# A nanobody against a quercetin dioxygenase-like cupin

The target was a quercetin dioxygenase-like cupin family protein from Actinomycetes, possibly a single domain of it.

Target sequence: MDTTVITNATADAFAMPNTRAVPVATGADTGDGWEALELTLQPGAASPPHTLSADKVFYLADGVLEVEVDGATHTLGAGDVARIPAGIVHRYRNASDASARLLVLVTGATQVSFLRGMGRLGQAGQPEPGAVAEHAAAHGVRIMTPAG

Its site combined strands, proline-containing loops, a helical patch and the C-terminal tail. The binder was a nanobody, numbered here sequentially along its chain.

Starting nanobody: EVQLVESGGGLVQPGGSLRLSCAASGFTFSQGSIAWFRQAPGKEREGVSGIYLFYGVTYYADSVKGRFTISSDNAKNTVYLQMNSLRPEDTAVYYCARDVYQRSNPWDPSYYDYWGKGTLVTVSS

Modelled complex:
């Protein structure tokens, strides 16, 4: 793994709905061991409930973020951490009126490519039914349906 | 300005079918969620079904699973509720609503920022 410095001017950023993503380390950098991204979430940015086949850590650098883990809702402020093991259902939401910035670490080498694909799906407008689920499944992500 | 307009309500016999429409304007349709709520006389407004627009994820109250189907048509900025095998208990005013922030409890009406005026569905012999 080569030494490098990434600044705002040199970041390889990409967009998802209401979210700017910056890959910090990809599988190629780490020998497929782990990945890291910085996400900047605009007000209203949210995920559905989902699981990964990988372990995930959130570190909230700025703002406020609601995180639901295994049915329990937590409000994170700057400096707070959520650790989410593989298979655990979670969701996140920026319910505030300001942006939130977080660092996401994951095991394996699937999540940078997963999020890039989510960005591409968003560029085409609203994706066809099933397209998001197929893309998610190909990257070890399962999207859950809210209980009735 | 955000506007939600329901249509398609009416009188139908038990076992019949009806298709409700929620025509939306004034916002980016690819974000947020749209849900159907209903309110029967003397009862609290309750959630029926909803859709997270970008993710295409649909969900249903247990009382309507297998009978109702929610869908969207992005080109028309419209959400549909297909109601099959209707029962007298489905009689209500049906409202569509939008939650821009996709809050944690999709069944809680207080989390929805914008509401239509409703369309009456009566299921009776």
């Amino acid at each position: 793994m080569d030494t490098t410095v990434i600044t705002n001017a040199t970041a390889d950023a990409f967009a998802m709905p209401n979210t700017r993503a910056v890959p910090v380390a990809t599988g190629a950098d780490t020998g497929d061991g782990w990945e890291a991204l910085e996400l900047t979430l605009q007000p209203g940015a949210a995920s559905p409930p989902h699981t990964l086949s990988a372990d995930k850590v959130f570190y909230l650098a700025d703002g406020v973020l609601e995180v639901e883990v295994d049915g329990a809702t937590h409000t994170l402020g700057a400096g707070d951490v959520a650790r989410i093991p593989a298979g655990i259902v979670h969701r996140y939401r920026n319910a505030s009126d300001a942006s939130a910035r977080l660092l996401v670490l994951v095991t394996g080498a699937t999540q940078v490519s997963f999020l890039r694909g989510m960005g591409r799906l968003g560029q085409a407008g609203q994706p066809e039914p099933g397209a998001v689920a197929e893309h998610a499944a190909a990257h070890g992500v399962r999207i859950m349906t809210p209980a009735g | 300005e955000v506007q939600l307009v329901e249509s398609g309500g009416g009188l139908v016999q038990p076992g019949g079918s009806l298709r409700l429409s929620c025509a939306a304007s004034g916002f980016t349709f690819s974000q947020g969620s749209i849900a159907w709520f209903r309110q029967a006389p003397g009862k609290e407004r309750e959630g029926v079904s909803g859709i997270y627009l970008f993710y295409g994820v649909t969900y249903y109250a247990d009382s309507v699973k297998g009978r109702f189907t929610i869908s969207s048509d992005n080109a028309k900025n419209t959400v549909y509720l297909q109601m099959n095998s209707l029962r007298p208990e489905d009689t209500a005013v049906y409202y569509c609503a939008r939650d821009v922030y996709q809050r944690s409890n999709p069944w809680d009406p207080s989390y929805y920022d914008y509401w239509g005026k409703g369309t009456l569905v009566t299921v009776s012999s």

Initially, CDR1 touched target N18 and Q126. CDR2 stretched from the target's helical patch to P146 in the tail, while CDR3 reached target A46, R91 and R93, as well as the tail's end.

Every verdict on binding came from a predicted interface score, and the structures too were computed, not measured. Each variant was compared with the parent sequence, meaning the best design up to that point, and all mutations were in the nanobody.

## CDR3, CDR2 and the target's strands

We began with V100L+Y101S+S104M in CDR3, which came out far ahead in the prediction. Serine 104 had only grazed target E68 and R93, whereas methionine lay against P49, E68, V89, H90 and R91. S101 traded tyrosine's packing on target G44 for a hydrogen bond to R91, and L100 made no lasting contact. The long, flexible methionine plausibly filled space that serine had left empty, though the mutations were not tested separately. This became the parent sequence.

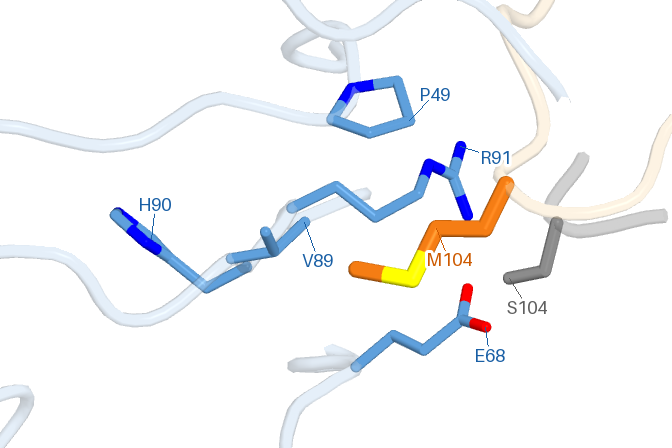
S104M beside target P49, E68, V89, H90 and R91, with the old binder laid onto the new pose (old side chain gray, new orange, target blue). Here and below, any dashes link polar atoms that lie close in one sampled model; the text counts only contacts that most of the models share.

F54W+Y59R+M104Q was predicted to bind far worse, and the model could not place it reliably. In the parent sequence, F54 had rested on target M118, L121, G122, P127 and V132, Y59 on P146, and M104 on the strands. Added bulk, charge or polarity could each have spoiled one of these largely nonpolar contacts.

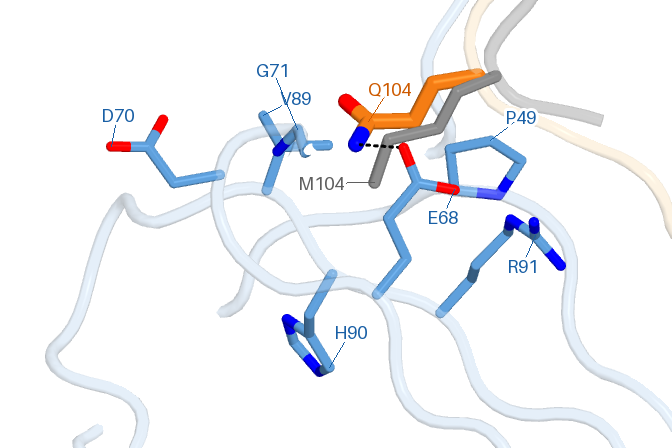
M104Q near target P49, E68, V89, H90 and R91.

Y52R, alone in CDR2, outperformed the parent sequence in silico and was kept. Tyrosine had touched target P48, P49 and P146, while arginine retained only P49. In CDR3, M104 gained a backbone hydrogen bond to target E68, S101's bond to R91 became a backbone one, and Q102 moved from P48 to S47. Perhaps CDR3 settled more comfortably, but the arginine's own contacts did not explain the gain.

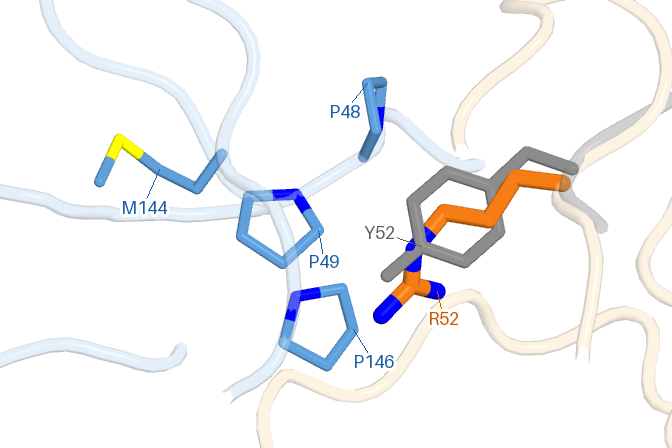
Y52R with target P48, P49, M144 and P146.

Next came S30N+L100V+M104S, which was inferior by the score. N30 in CDR1 gained a hydrogen bond to the target's G125 backbone and packed on Q126, and position 100 remained peripheral. S104 could hydrogen-bond to target E68 but gave up methionine's broad packing. That lost surface was the likeliest cause, and the added polar contact did not rescue the variant.

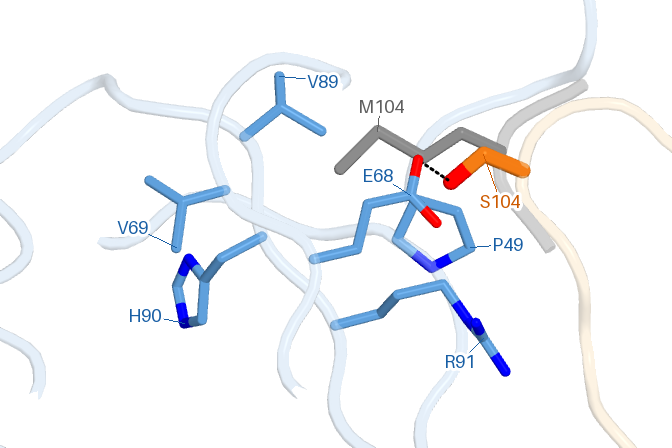
M104S facing target P49, E68, V89, H90 and R91.

## CDR2, the helical patch and the tail

S30G+F54N+Y59R scored far below the parent sequence and yielded no dependable pose. S30 had scarcely reached target Q126, so suspicion fell on the two aromatic positions. A small polar amide would be a poor cover for target L121, P127 and V132, and arginine would remove the ring lying on P146.

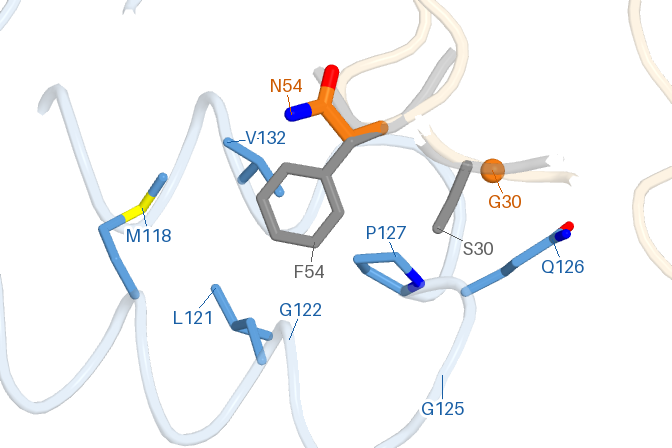
F54N and S30G laid onto the earlier pose, near target M118, L121, G122, Q126, P127 and V132.

With F29E+F54L+P106S, predicted binding was much worse and the pose shifted. L54 left the helical patch for target P17, and the nanobody's Y55 moved onto L121 and G122, abandoning P48 and I143. S106 only brushed target P146, where proline had packed, and position 29 had no stable contact either way. Leucine may have lacked the breadth to replace phenylalanine, although the lost proline offered another explanation.

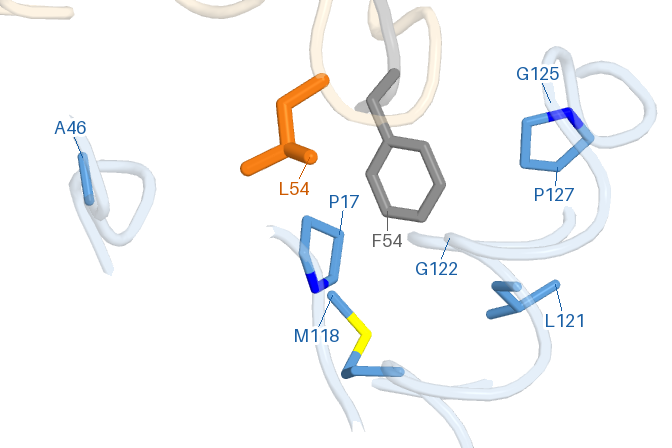
F54L with target P17, M118, L121, G122 and P127.

Q31S+T58F+Y59F came out about level, so the parent sequence stayed. S31 lost a faint contact with target N18, and F58 skimmed T145 just as threonine had. F59 still lay on target P146. Aromatic faces pair well with proline rings, and the result suggested that tyrosine's hydroxyl was dispensable here.

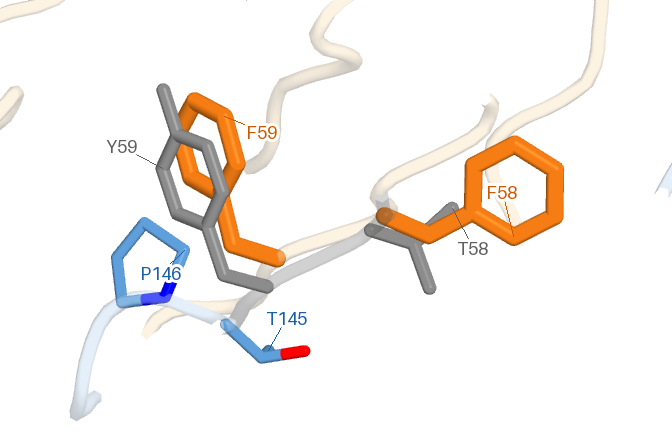
Y59F and T58F beside target T145 and P146.

## The target's loops around P48 and P146

F29W+L53V+Q102M was superior by the score and became the parent sequence. Glutamine 102 had packed on target S47; methionine covered A46, S47 and P48 and kept the backbone hydrogen bond to R91. A nonpolar chain probably suited this alanine and proline surface. V53 gained a backbone hydrogen bond to target Q126, although leucine had also made one in the starting design. W29 found no lasting contact, and Y55 lost target M118. No single mutation could be credited.

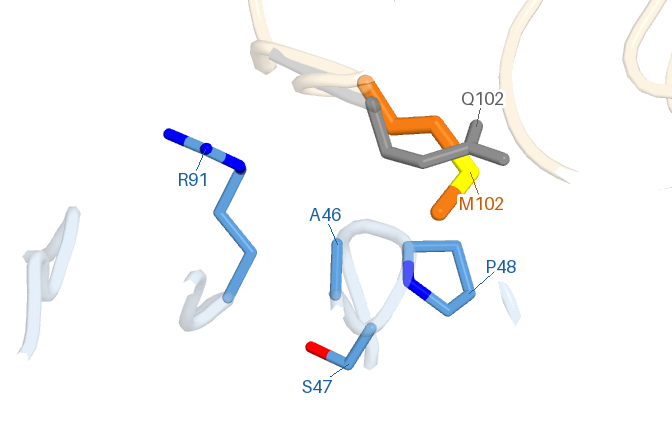
Q102M with target A46, S47, P48 and R91.

Y59T, on its own, fell far behind in the prediction. Threonine still touched target P146 and even added a hydrogen bond to its backbone. Elsewhere, however, V53 lost its bond to target Q126, and framework D62 came off G148. Since phenylalanine had been tolerated, the aromatic ring probably helped seat the whole nanobody in a way that threonine could not.

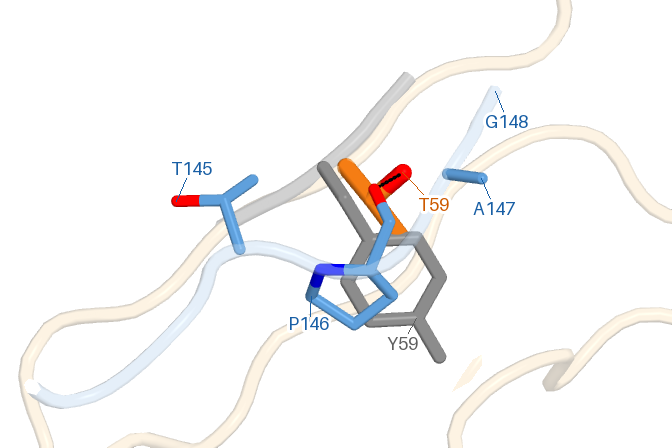
Y59T beside target T145, P146, A147 and G148.

F54L+Y59K+S101D underperformed heavily in silico, with no trustworthy pose. It removed both the ring on the helical patch and the ring on target P146. It also replaced S101, which had made a backbone bond to target R91 and packed on R93. Aspartate might look attractive beside those arginines, but any benefit was hidden in this combination.

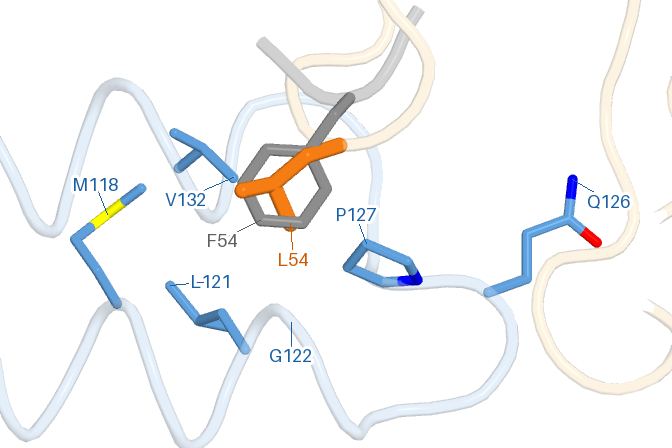
F54L near target M118, L121, G122, P127 and V132.

For V53L+Y55W+M102G, the score was far below that of the parent sequence. L53 kept the backbone bond to target Q126. W55 added target M118 and V132 to tyrosine's contacts with P48 and I143, while its neighbour F54 lost L121. G102 kept the backbone bond to target R91 but had no side chain to cover A46, S47 and P48. Either that exposed loop or crowding by tryptophan could have accounted for the drop.

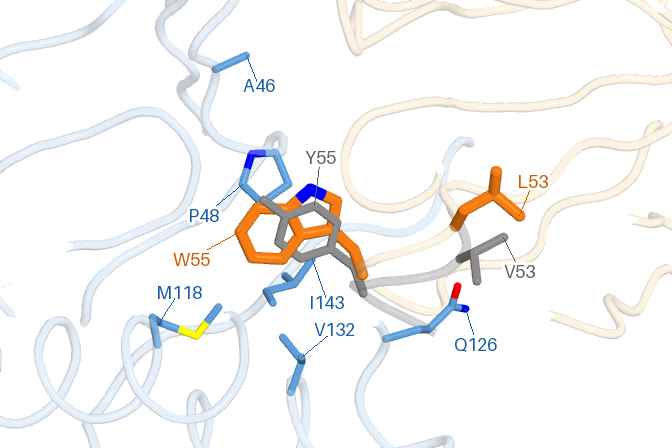
Y55W and V53L with target P48, M118, Q126, V132 and I143.

Q31Y+V57W+M102Y was predicted to bind much worse, and its placement was uncertain. Q31 had grazed target P17 and N18, V57 had packed on T145, and M102 had covered the P48 loop. Each became a large aromatic, so overcrowding was possible, but without a reliable pose it could not be located.

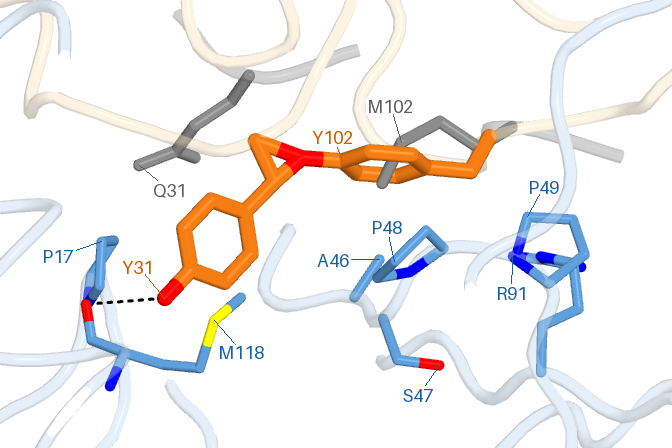
M102Y and Q31Y near target P17, A46, S47, P48 and R91.

M102W alone scored about the same as the parent sequence and was not carried forward. Tryptophan reproduced methionine's packing on target A46, S47 and P48 and its backbone bond to R91. Extra contacts from W29, S30 and R52 to target Q126, P17 and P146, respectively, brought no clear advantage. Position 102 evidently had room for a large ring, so size there was an unlikely explanation for the preceding result.

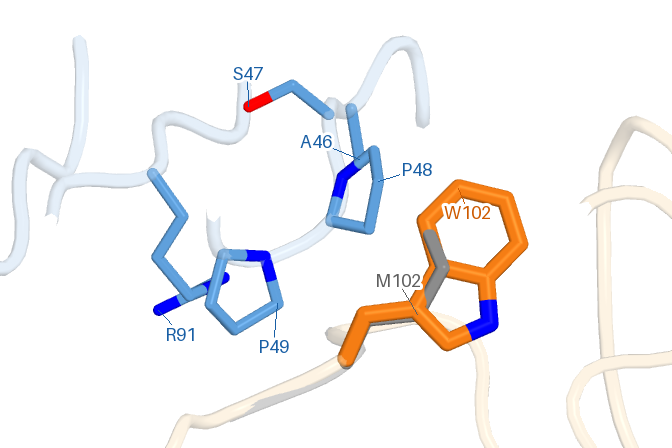
M102W against target A46, S47, P48 and R91.

## The CDR3 backbone and its surroundings

S101P came out behind in the prediction. Proline preserved the packing on target R93 but lost the backbone hydrogen bond to R91. It has no amide hydrogen to donate and restricts the backbone's shape, either of which could have broken that bond. New contacts from S30 to target P17 and from R52 to P146 did not compensate.

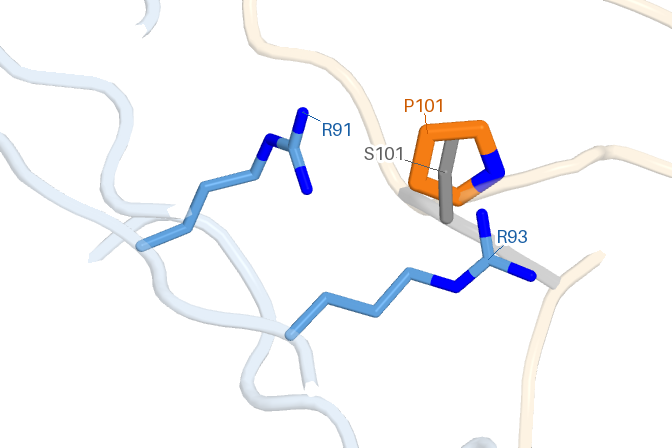
S101P beside target R91 and R93.

V53L+F54D+W107I was far inferior by the score, and no convincing pose emerged. Aspartate would bring a charge to the nonpolar patch that F54 had covered, which is usually costly. W107 had hydrogen-bonded to the target's A147 backbone and packed on G148, and isoleucine has no side-chain donor to replace the indole's. Both changes were plausible causes.

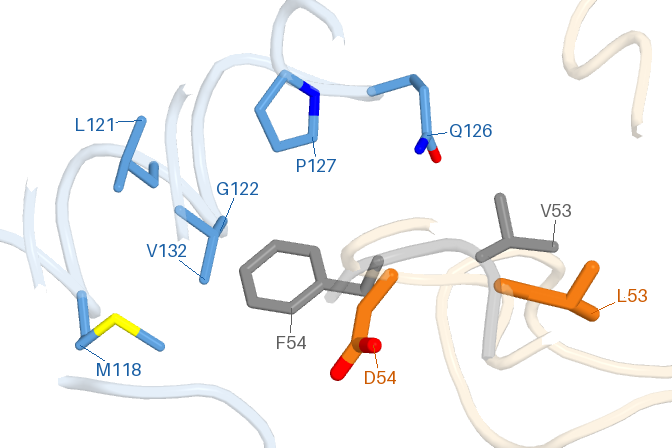
F54D and V53L laid onto the earlier pose, near target M118, L121, G122, Q126, P127 and V132.

The single mutation P106D scored far below the parent sequence. Aspartate still packed on target P146, and R52 joined it there, but V53's bond to Q126 and D62's contact with G148 disappeared, as they had with Y59T. Proline may have held CDR3 in shape while offering a nonpolar surface, which would also fit the earlier variant containing P106S.

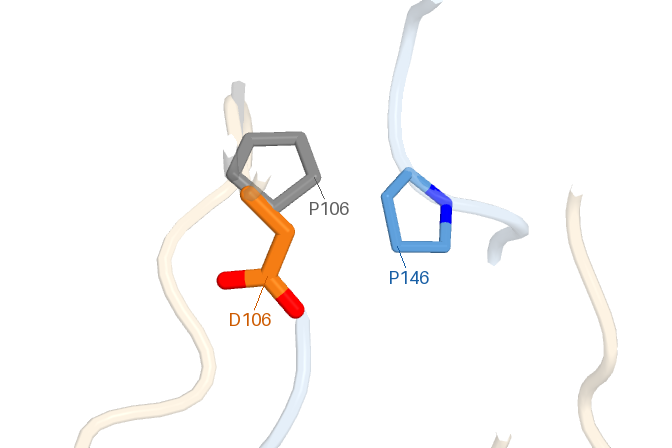
P106D next to target P146.

L100F+S101Y+R103F was predicted to bind far worse, in a different pose. R103 had formed a salt bridge with target E66, despite lying near the like charges of R91 and R93. F103 instead landed on target L121, G122 and V132. Y101 left the arginines for target P48, P49 and P146, and F100 packed on A46. Losing the polar anchors probably let CDR3 drift toward nonpolar surfaces in a less favorable arrangement.

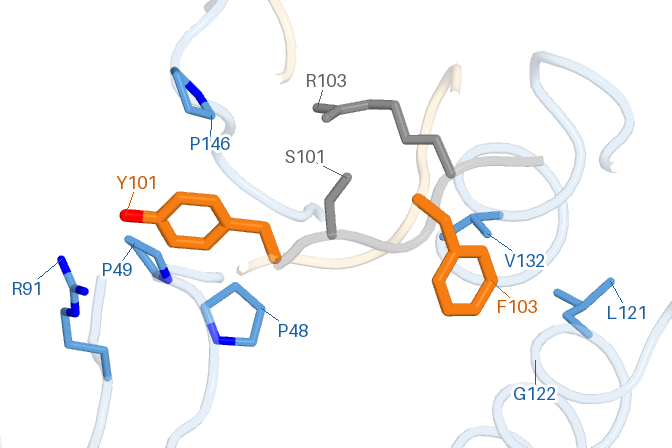
R103F and S101Y with target P48, P49, R91, L121, V132 and P146, the old binder laid onto the new pose.

## What this target wants from a binder

The best design carried F29W+Y52R+L53V+V100L+Y101S+Q102M+S104M. It was predicted to bind far better than the starting nanobody, with a confidently modelled interface.

Final nanobody: EVQLVESGGGLVQPGGSLRLSCAASGFTWSQGSIAWFRQAPGKEREGVSGIRVFYGVTYYADSVKGRFTISSDNAKNTVYLQMNSLRPEDTAVYYCARDLSMRMNPWDPSYYDYWGKGTLVTVSS

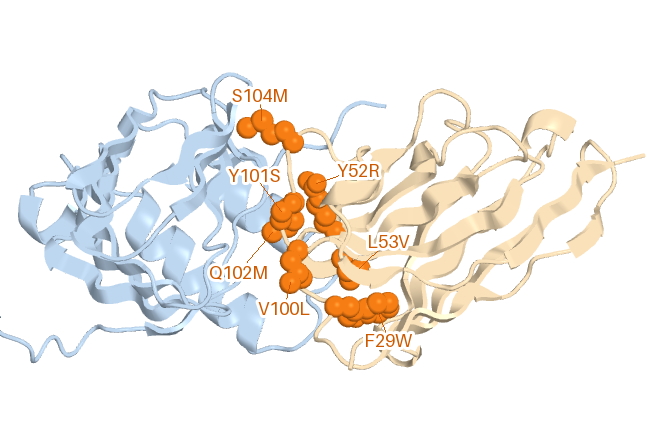
The final complex, with the target pale blue, the binder pale orange and side chains that differ from the start as orange spheres.

In CDR2, the predictions favored arginine over tyrosine at 52 and an aromatic ring, tyrosine or phenylalanine, at 59 against target P146. They also favored keeping F54 on the helical patch: every variant that replaced it fell far behind, though each carried other mutations.

In CDR3, they favored methionine or tryptophan at 102 over the target's P48 loop, methionine at 104 across the strands, and proline at 106. Serine at 101 allowed a backbone bond to target R91. R103 at target E66 and W107 at the tail also appeared worth keeping, on less direct evidence.

The predictions argued against proline at 101, aspartate at 106, and swapping a broad packing side chain for a small polar one, even when it brought a new hydrogen bond.